Scientist: The target is the MafB protein from Psychrobacter: MKRVVDSAKIKRAENYKKFSPNWSKGSLKDSHEKFTPNAEGVLSKDGVKTRYTSDSHTIIKDNENNYFRIYDNTQKQYVSPNGKPPPTGGLKGKEAKDHMQKQTHLRNTD

The starting minibinder is: MKYGLYEVYVKDPDGILIPIEKYINDKSVKPIFGDGYFVVYYRKKGEEELKFLTYIDADDYSNTDESRELFRKEAKEDYEEFLKEQ

Co-folded model of the target and the binder:
Amino acid sequence: MKRVVDSAKIKRAENYKKFSPNWSKGSLKDSHEKFTPNAEGVLSKDGVKTRYTSDSHTIIKDNENNYFRIYDNTQKQYVSPNGKPPPTGGLKGKEAKDHMQKQTHLRNTD
Amino acid sequence: MKYGLYEVYVKDPDGILIPIEKYINDKSVKPIFGDGYFVVYYRKKGEEELKFLTYIDADDYSNTDESRELFRKEAKEDYEEFLKEQ
């Protein structure tokens, strides 16, 4: 049994519990087929994330808490499952960051 | 009041430890985003063990100068909050 406590892992789980009720939902399978077809998953060095990359998009899955984000490689920003960045209404600073967090994190329904 | 009692480091996803003051103040230190987490550690001067303080998710940033400044701002805020709590 592995008993080493990873304090960063604990904090990530705490933040997931705090913020994820306000996130959207999406299917990783559907998003992968749409945005990163045929891409192999690549594990991050620390093992926490799996990245699927196509010419147009990168999908980044959190393996610990089973959510993902969709990054448009051309626009260099996160997008919703419809492929468009969430509208921000002119928000800036922390408010814009919080809005983008809520709109671009997708709890995986699979 | 608590300045100088602690060392604070940022560990990048490749495992490299850099004093947090360099990340905050030295623009030639350029964080690279897109793979894993940055982990912030502290220790009291004279002690050997690094203790976890917080993490920063690389996914919240991009590899642009503007985004790196946001990263430095967040790191600075975390560092200042730590100092106030000590």

Colleague: Every structure and every rise or fall in binding discussed here is a computational estimate, not a measurement.

Scientist: The binder's strand residue Tyr55 rests against target Lys11 and Arg12 and hydrogen-bonds to Asn15. Its loop residue Asp59 salt-bridges target Lys49, touches Ile60 and makes backbone hydrogen bonds to Arg69 and Tyr78. Quick check on Y55R with D59A: gain, loss, or wash?

Colleague: A predicted loss, with no reliable binding arrangement. Adding positive charge and removing negative charge probably suits these basic surfaces poorly, though neither change is isolated.

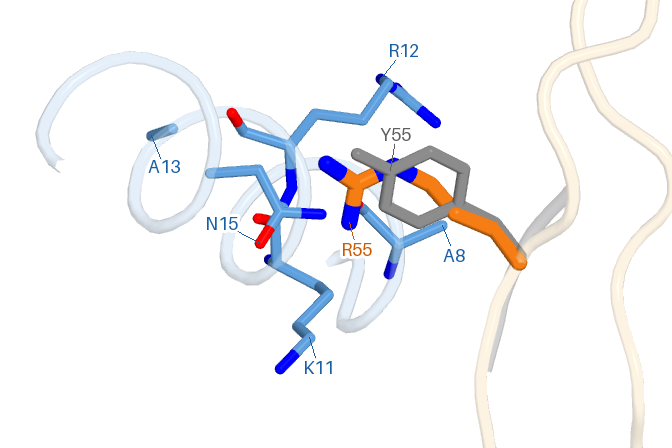
Y55R overlaid on the reference pose, with the old side chain gray, the new one orange, and target residues including Lys11, Arg12 and Asn15 blue. Throughout, dashed lines are the polar contacts of just the one model drawn; the text counts only contacts that most of the models share.

Scientist: I'm thinking about D35E, in a binder loop where Asp35 touches target Ser44. Worth it?

Colleague: Probably not; binding is predicted to fall. Glutamate keeps the charge and adds one carbon, but there is no trustworthy pose to explain the result.

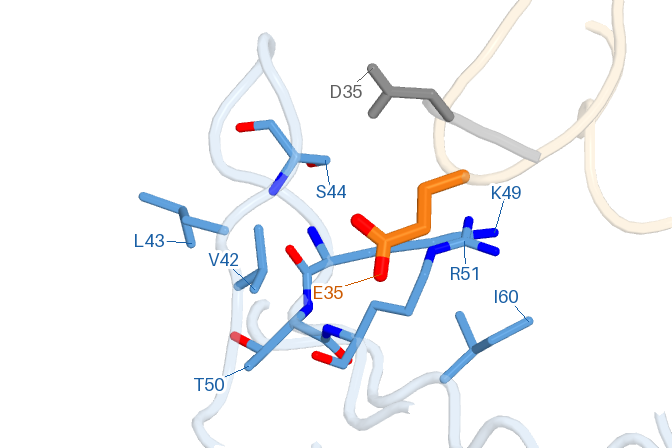
D35E overlaid on the reference pose, near target Ser44, Lys49 and Arg51.

Scientist: Binder Tyr37, on a strand, lies against target Arg12, Val48 and Lys49 and hydrogen-bonds to Asp46 and Asp62. Binder Glu74, on a helix, pairs with target Lys97. Would Y37K with E74Q leave binding unaffected?

Colleague: No, predicted binding drops, and the binder's placement becomes uncertain. Putting lysine among positive residues could hurt, as could losing the ring or the salt bridge.

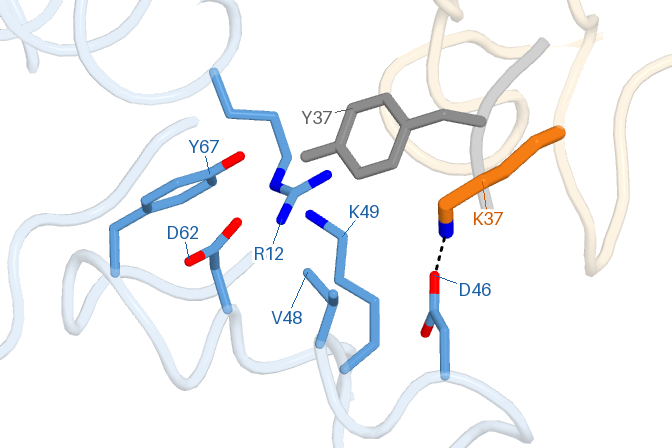
Y37K with target Arg12, Asp46, Val48, Lys49 and Asp62.

Scientist: On one binder strand, Phe52 sits against target Ser7, Ala8 and Lys11, while Asp57 pairs with target Lys49. F52P with D57P: gain, loss, or wash?

Colleague: A computed loss, without a dependable pose. Proline lacks the backbone NH used in strand pairing, so these changes may distort the sheet besides removing contacts.

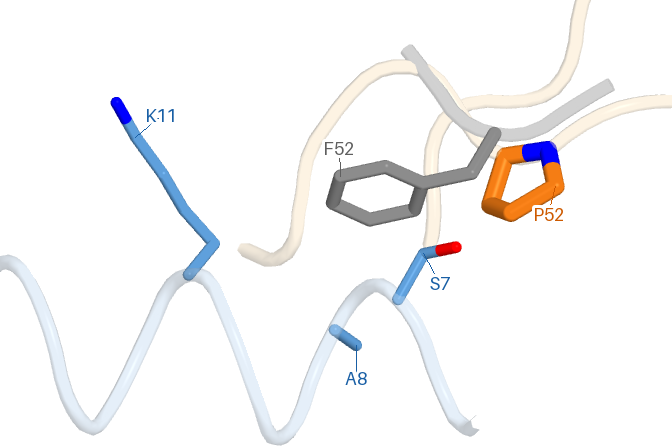
F52P overlaid on the reference pose, beside target Ser7, Ala8 and Lys11.

Scientist: Is Y55N with D60L worth making? Binder Tyr55 contacts the target's Lys11 helix, and binder loop residue Asp60 salt-bridges target Arg69, touches Lys97 and hydrogen-bonds to Gln101.

Colleague: Probably not; weaker binding is expected. No clear pose emerges. Leucine cannot replace aspartate's polar bonds, and asparagine offers less packing surface than tyrosine, so either might be responsible.

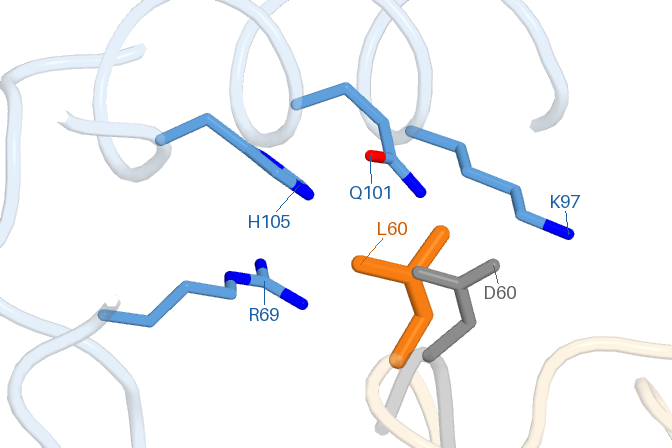
D60L overlaid on the reference pose, near target Arg69, Lys97 and Gln101.

Scientist: Is it true that Y55I alone, replacing the binder ring beside target Lys11, Arg12 and Asn15, would leave binding unaffected?

Colleague: No, predicted binding rises greatly, and this variant becomes the reference. Ile55 fits against target Ala8, Lys11 and Arg12. Isoleucine favors strands and probably suits the helix's alanine and the hydrocarbon stems of its basic residues. Binder Tyr61 and Leu70 also gain packing against target Lys97, although hydrogen bonds to target Asn15, Asp46 and Asp62 disappear.

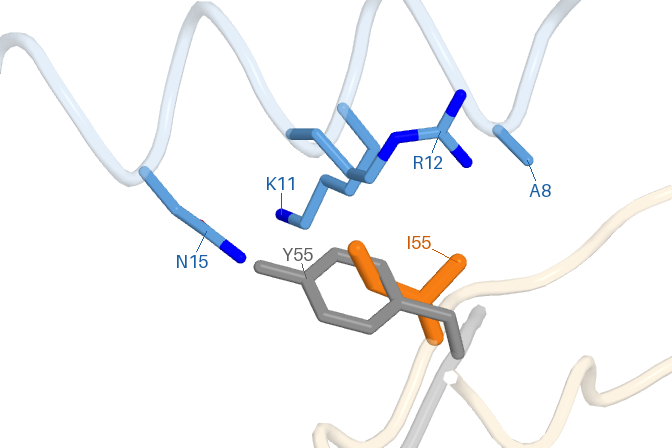
Y55I with target Ala8, Lys11, Arg12 and Asn15.

Scientist: Next door on the binder strand, Thr54 only grazes target Lys11. Quick check on T54S: gain, loss, or wash?

Colleague: A predicted loss. Ser54 makes no lasting contact, and amid other shifts binder Gly34 loses its hydrogen bond to target Arg51. Threonine's branching may help brace the strand.

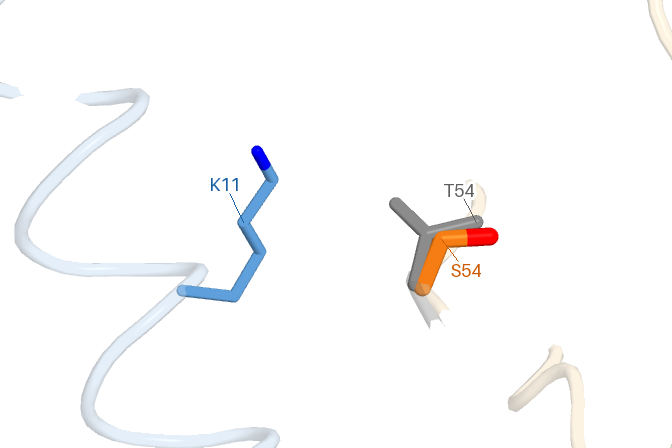
T54S beside target Lys11.

Scientist: I'm considering K22Q with D35E. Binder Lys22 is on a helix, without stable target contact, and Asp35 now touches target Ser44 and Arg51. Worth it?

Colleague: Probably not; binding is predicted to fall sharply. Glu35 salt-bridges target Arg51, but binder Gly34 loses its bond to that arginine. This may be a poor trade, though K22Q could also contribute.

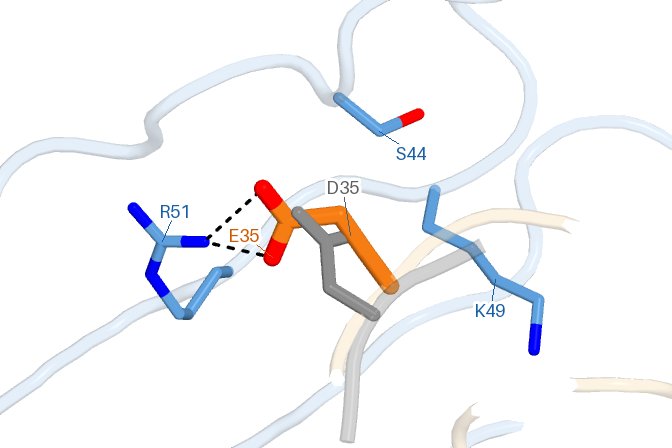
D35E with target Ser44, Lys49 and Arg51.

Scientist: Would F52R leave binding as it is? That binder phenylalanine covers target Ser7, Ala8 and Lys11.

Colleague: No, modelled binding drops steeply, and no convincing pose remains. This helix patch probably prefers a nonpolar surface to another positive charge beside Lys11.

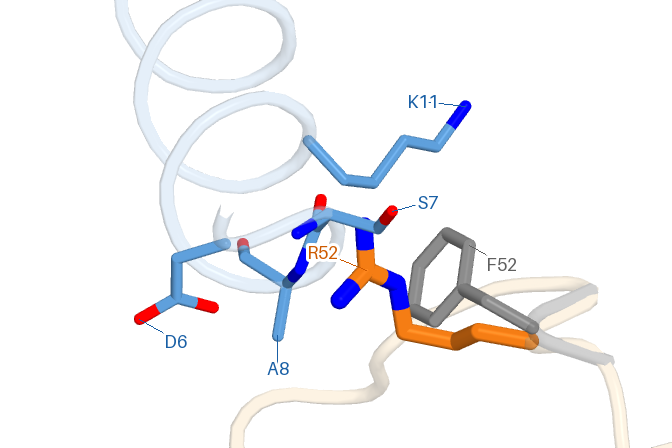
F52R overlaid on the reference pose, near target Ser7, Ala8 and Lys11.

Scientist: Binder loop residues Leu5 and Ser62 have no consistent target contact. L5E with S62N: gain, loss, or wash?

Colleague: A predicted gain, so both enter the reference. Asn62 brushes target Tyr71 and Lys76, while binder Asp14 and Asp35 gain contacts with target Lys45. Extra negative charge or subtle loop adjustments might help, but neither change can be credited alone.

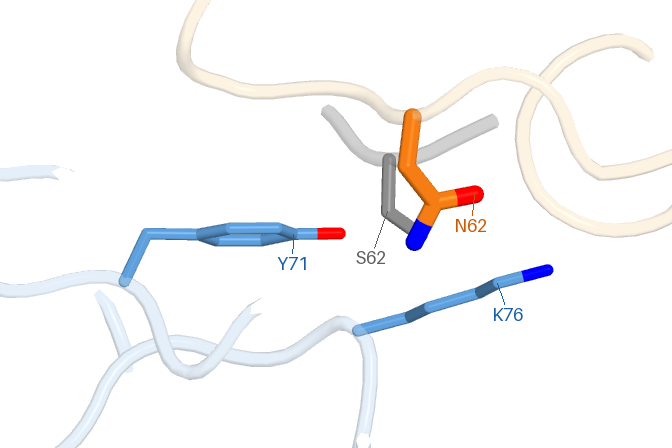
S62N near target Tyr71 and Lys76.

Scientist: Is D35Y with K51S worthwhile? Binder Asp35 touches target Ser44 and hydrogen-bonds to the Lys45 backbone; binder Lys51, on a strand, has no regular target partner.

Colleague: Probably not; a large loss is predicted. Tyr35 leans on target Ser44 and Arg51, while binder Asp14 loses its salt bridge to target Lys45 and binder Gly34 its bond to Arg51. The bulky ring may displace the loop.

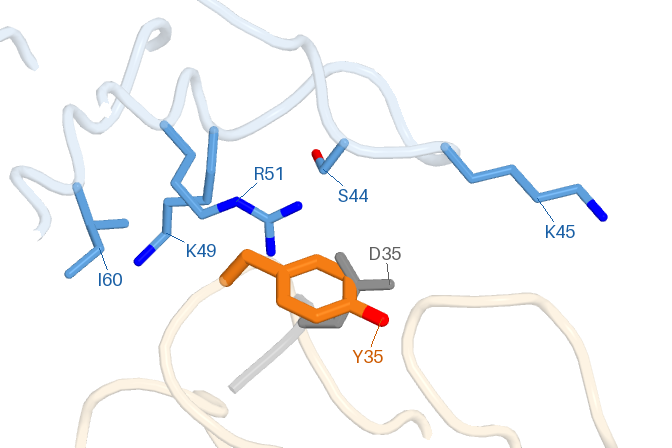
D35Y with target Ser44, Lys45 and Arg51.

Scientist: Binder Gly34 bonds through its backbone to target Arg51, and Asp35 meets target Ser44 and Lys45. Is binding unaffected by G34E with D35E?

Colleague: No, it is expected to drop. Glu34 has no persistent contact, and Glu35 leaves target Lys45 for a salt bridge with Arg51. Added negative charge apparently fails to make up for the lost hydrogen bonds.

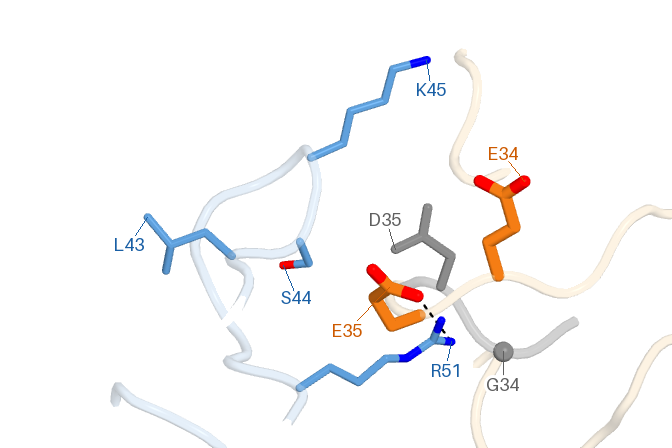
G34E and D35E near target Ser44, Lys45 and Arg51.

Scientist: Binder Ala58 sits in a loop without engaging the target. Quick check on A58G: gain, loss, or wash?

Colleague: A computed gain, and it joins the reference. Gly58 also stays off the target, but binder Asp35 now bonds to the target's Lys45 backbone through its own backbone instead of its side chain. Glycine may relax the loop, though no local contact explains the gain.

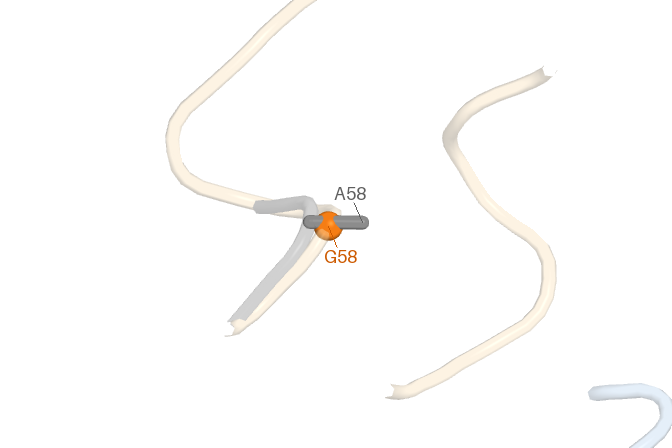
A58G, with no target residue close enough to draw.

Scientist: How about D14G with Y37I? Binder loop residue Asp14 pairs with target Lys45, and Tyr37 lies against target Arg12, Val48 and Lys49, again with a backbone bond to Asp46. Worth it?

Colleague: Probably not; predicted binding is far weaker. Gly14 hardly reaches Lys45, and Ile37 keeps Arg12 and Asp46 but loses Val48 and Lys49. Both the missing salt bridge and the reduced packing plausibly matter.

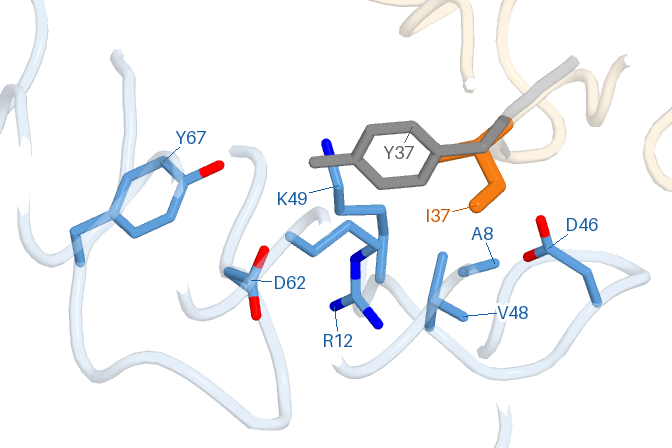
Y37I with target Arg12, Asp46, Val48 and Lys49.

Scientist: In a binder loop, Asn62 skims target Tyr71 and Lys76, while Thr64 makes no stable contact. Would N62E with T64F leave binding unchanged?

Colleague: No, a large drop is predicted. Glu62 makes a backbone hydrogen bond to target Tyr71 and Phe64 rests against that residue, but binder Asp35 loses its backbone bond to target Lys45. The new contacts may come at that loop's expense.

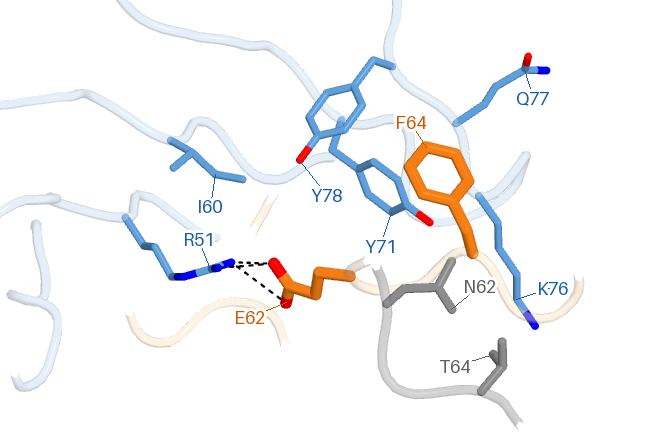
N62E and T64F near target Tyr71, Lys76 and Tyr78.

Scientist: Take G34E alone, where the binder's backbone bonds to target Arg51. Gain, loss, or wash?

Colleague: A modelled loss. The bond disappears, and Glu34 merely grazes target Lys45. Glycine probably permits a backbone shape or close approach that glutamate cannot match.

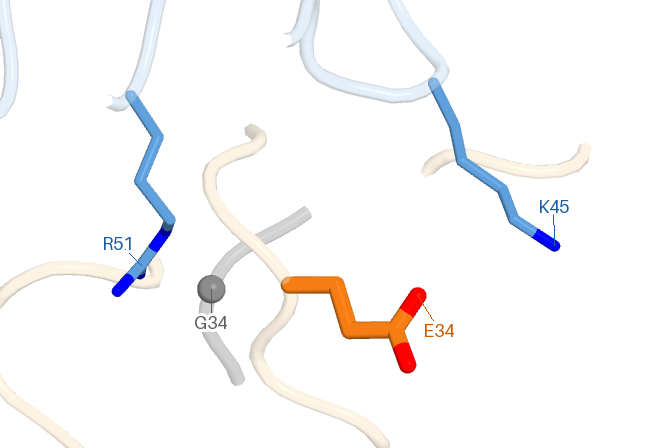
G34E with target Lys45 and Arg51.

Scientist: I'm thinking about D35Y with Y37L. Binder Asp35 pairs backbone to backbone with target Lys45 and Asp46, and Tyr37 spans target Arg12, Val48 and Lys49. Worth it?

Colleague: Probably not; binding is predicted to fall heavily, with no credible pose. Earlier variants adding tyrosine at binder position 35 or removing it at 37 also fare badly, so either change could contribute.

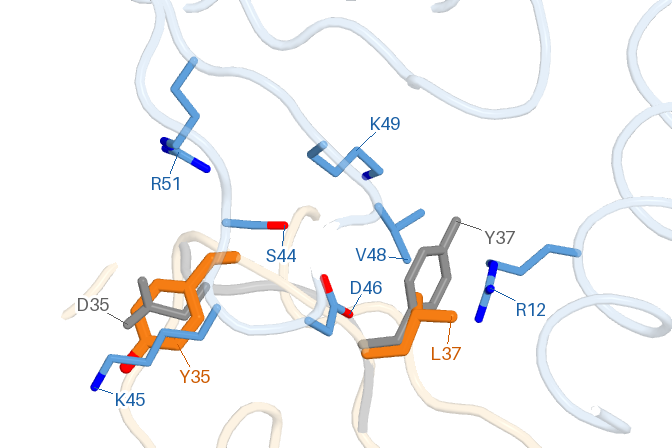
D35Y and Y37L overlaid on the reference pose, near target Arg12, Lys45, Asp46 and Lys49.

Scientist: Is it true that D35E with V40L would leave binding unaffected? Binder Asp35 has those same backbone bonds, and strand residue Val40 has no lasting target contact.

Colleague: No, predicted binding rises, and both changes are kept. Glu35 retains the backbone pairing and adds a side-chain hydrogen bond to the target's Lys45 backbone, although binder Glu74 loses its salt bridge to target Lys97. Leu40 stays off the interface. Since earlier variants with D35E lose ground, the benefit may come from V40L or depend on the changes already accumulated.

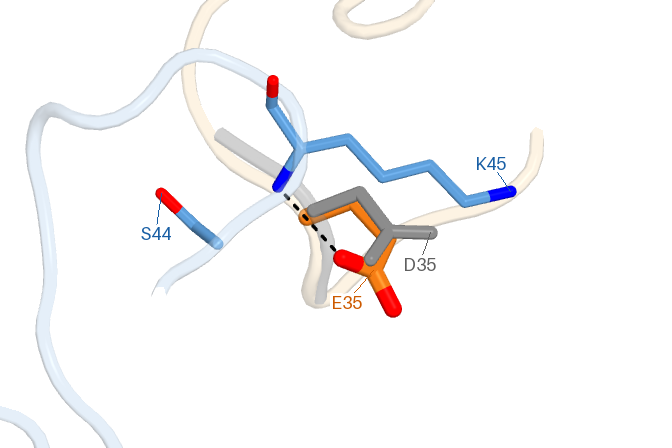
D35E beside target Ser44 and Lys45.

Scientist: Which design is best overall?

Colleague: The one carrying L5E, D35E, V40L, Y55I, A58G and S62N, which has a confidently modelled interface and is predicted to bind far better than the start: MKYGEYEVYVKDPDGILIPIEKYINDKSVKPIFGEGYFVLYYRKKGEEELKFLTIIDGDDYNNTDESRELFRKEAKEDYEEFLKEQ

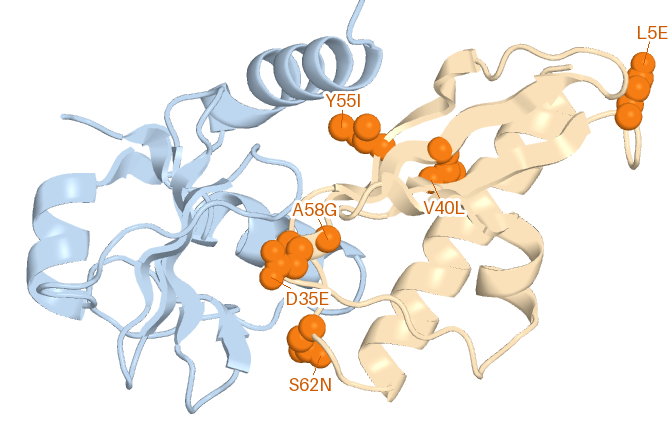
The final complex, with the target pale blue, the binder pale orange and side chains that differ from the start as orange spheres.

Scientist: So what does this target want from a binder?

Colleague: The predictions favor nonpolar packing against the target helix bearing Ala8, Lys11 and Arg12. The binder supplies it through aromatic Phe52, branched Ile55 and Val39, and Tyr37, which also reaches target Val48 and Lys49.

They also favor well-placed acidic side chains: binder Asp14 facing target Lys45, Asp57 facing Lys49, Asp59 facing Lys49 and Arg51, and Asp60 facing Arg69. Backbone hydrogen bonds complete the interface, from binder Gly34 to target Arg51 and from binder position 35 to target Lys45 and Asp46. Position 35 takes aspartate or, in the final context, glutamate, and position 58 prefers glycine to alanine.

The predictions argue against arginine at binder position 52, glutamate at 34 and serine at 54. With less certainty, because the changes come in pairs, they also disfavor strand prolines, positive charge at 37 or 55, tyrosine at 35, and removing the Tyr37 ring or the paired aspartates. A new contact is not expected to help when it costs those backbone bonds.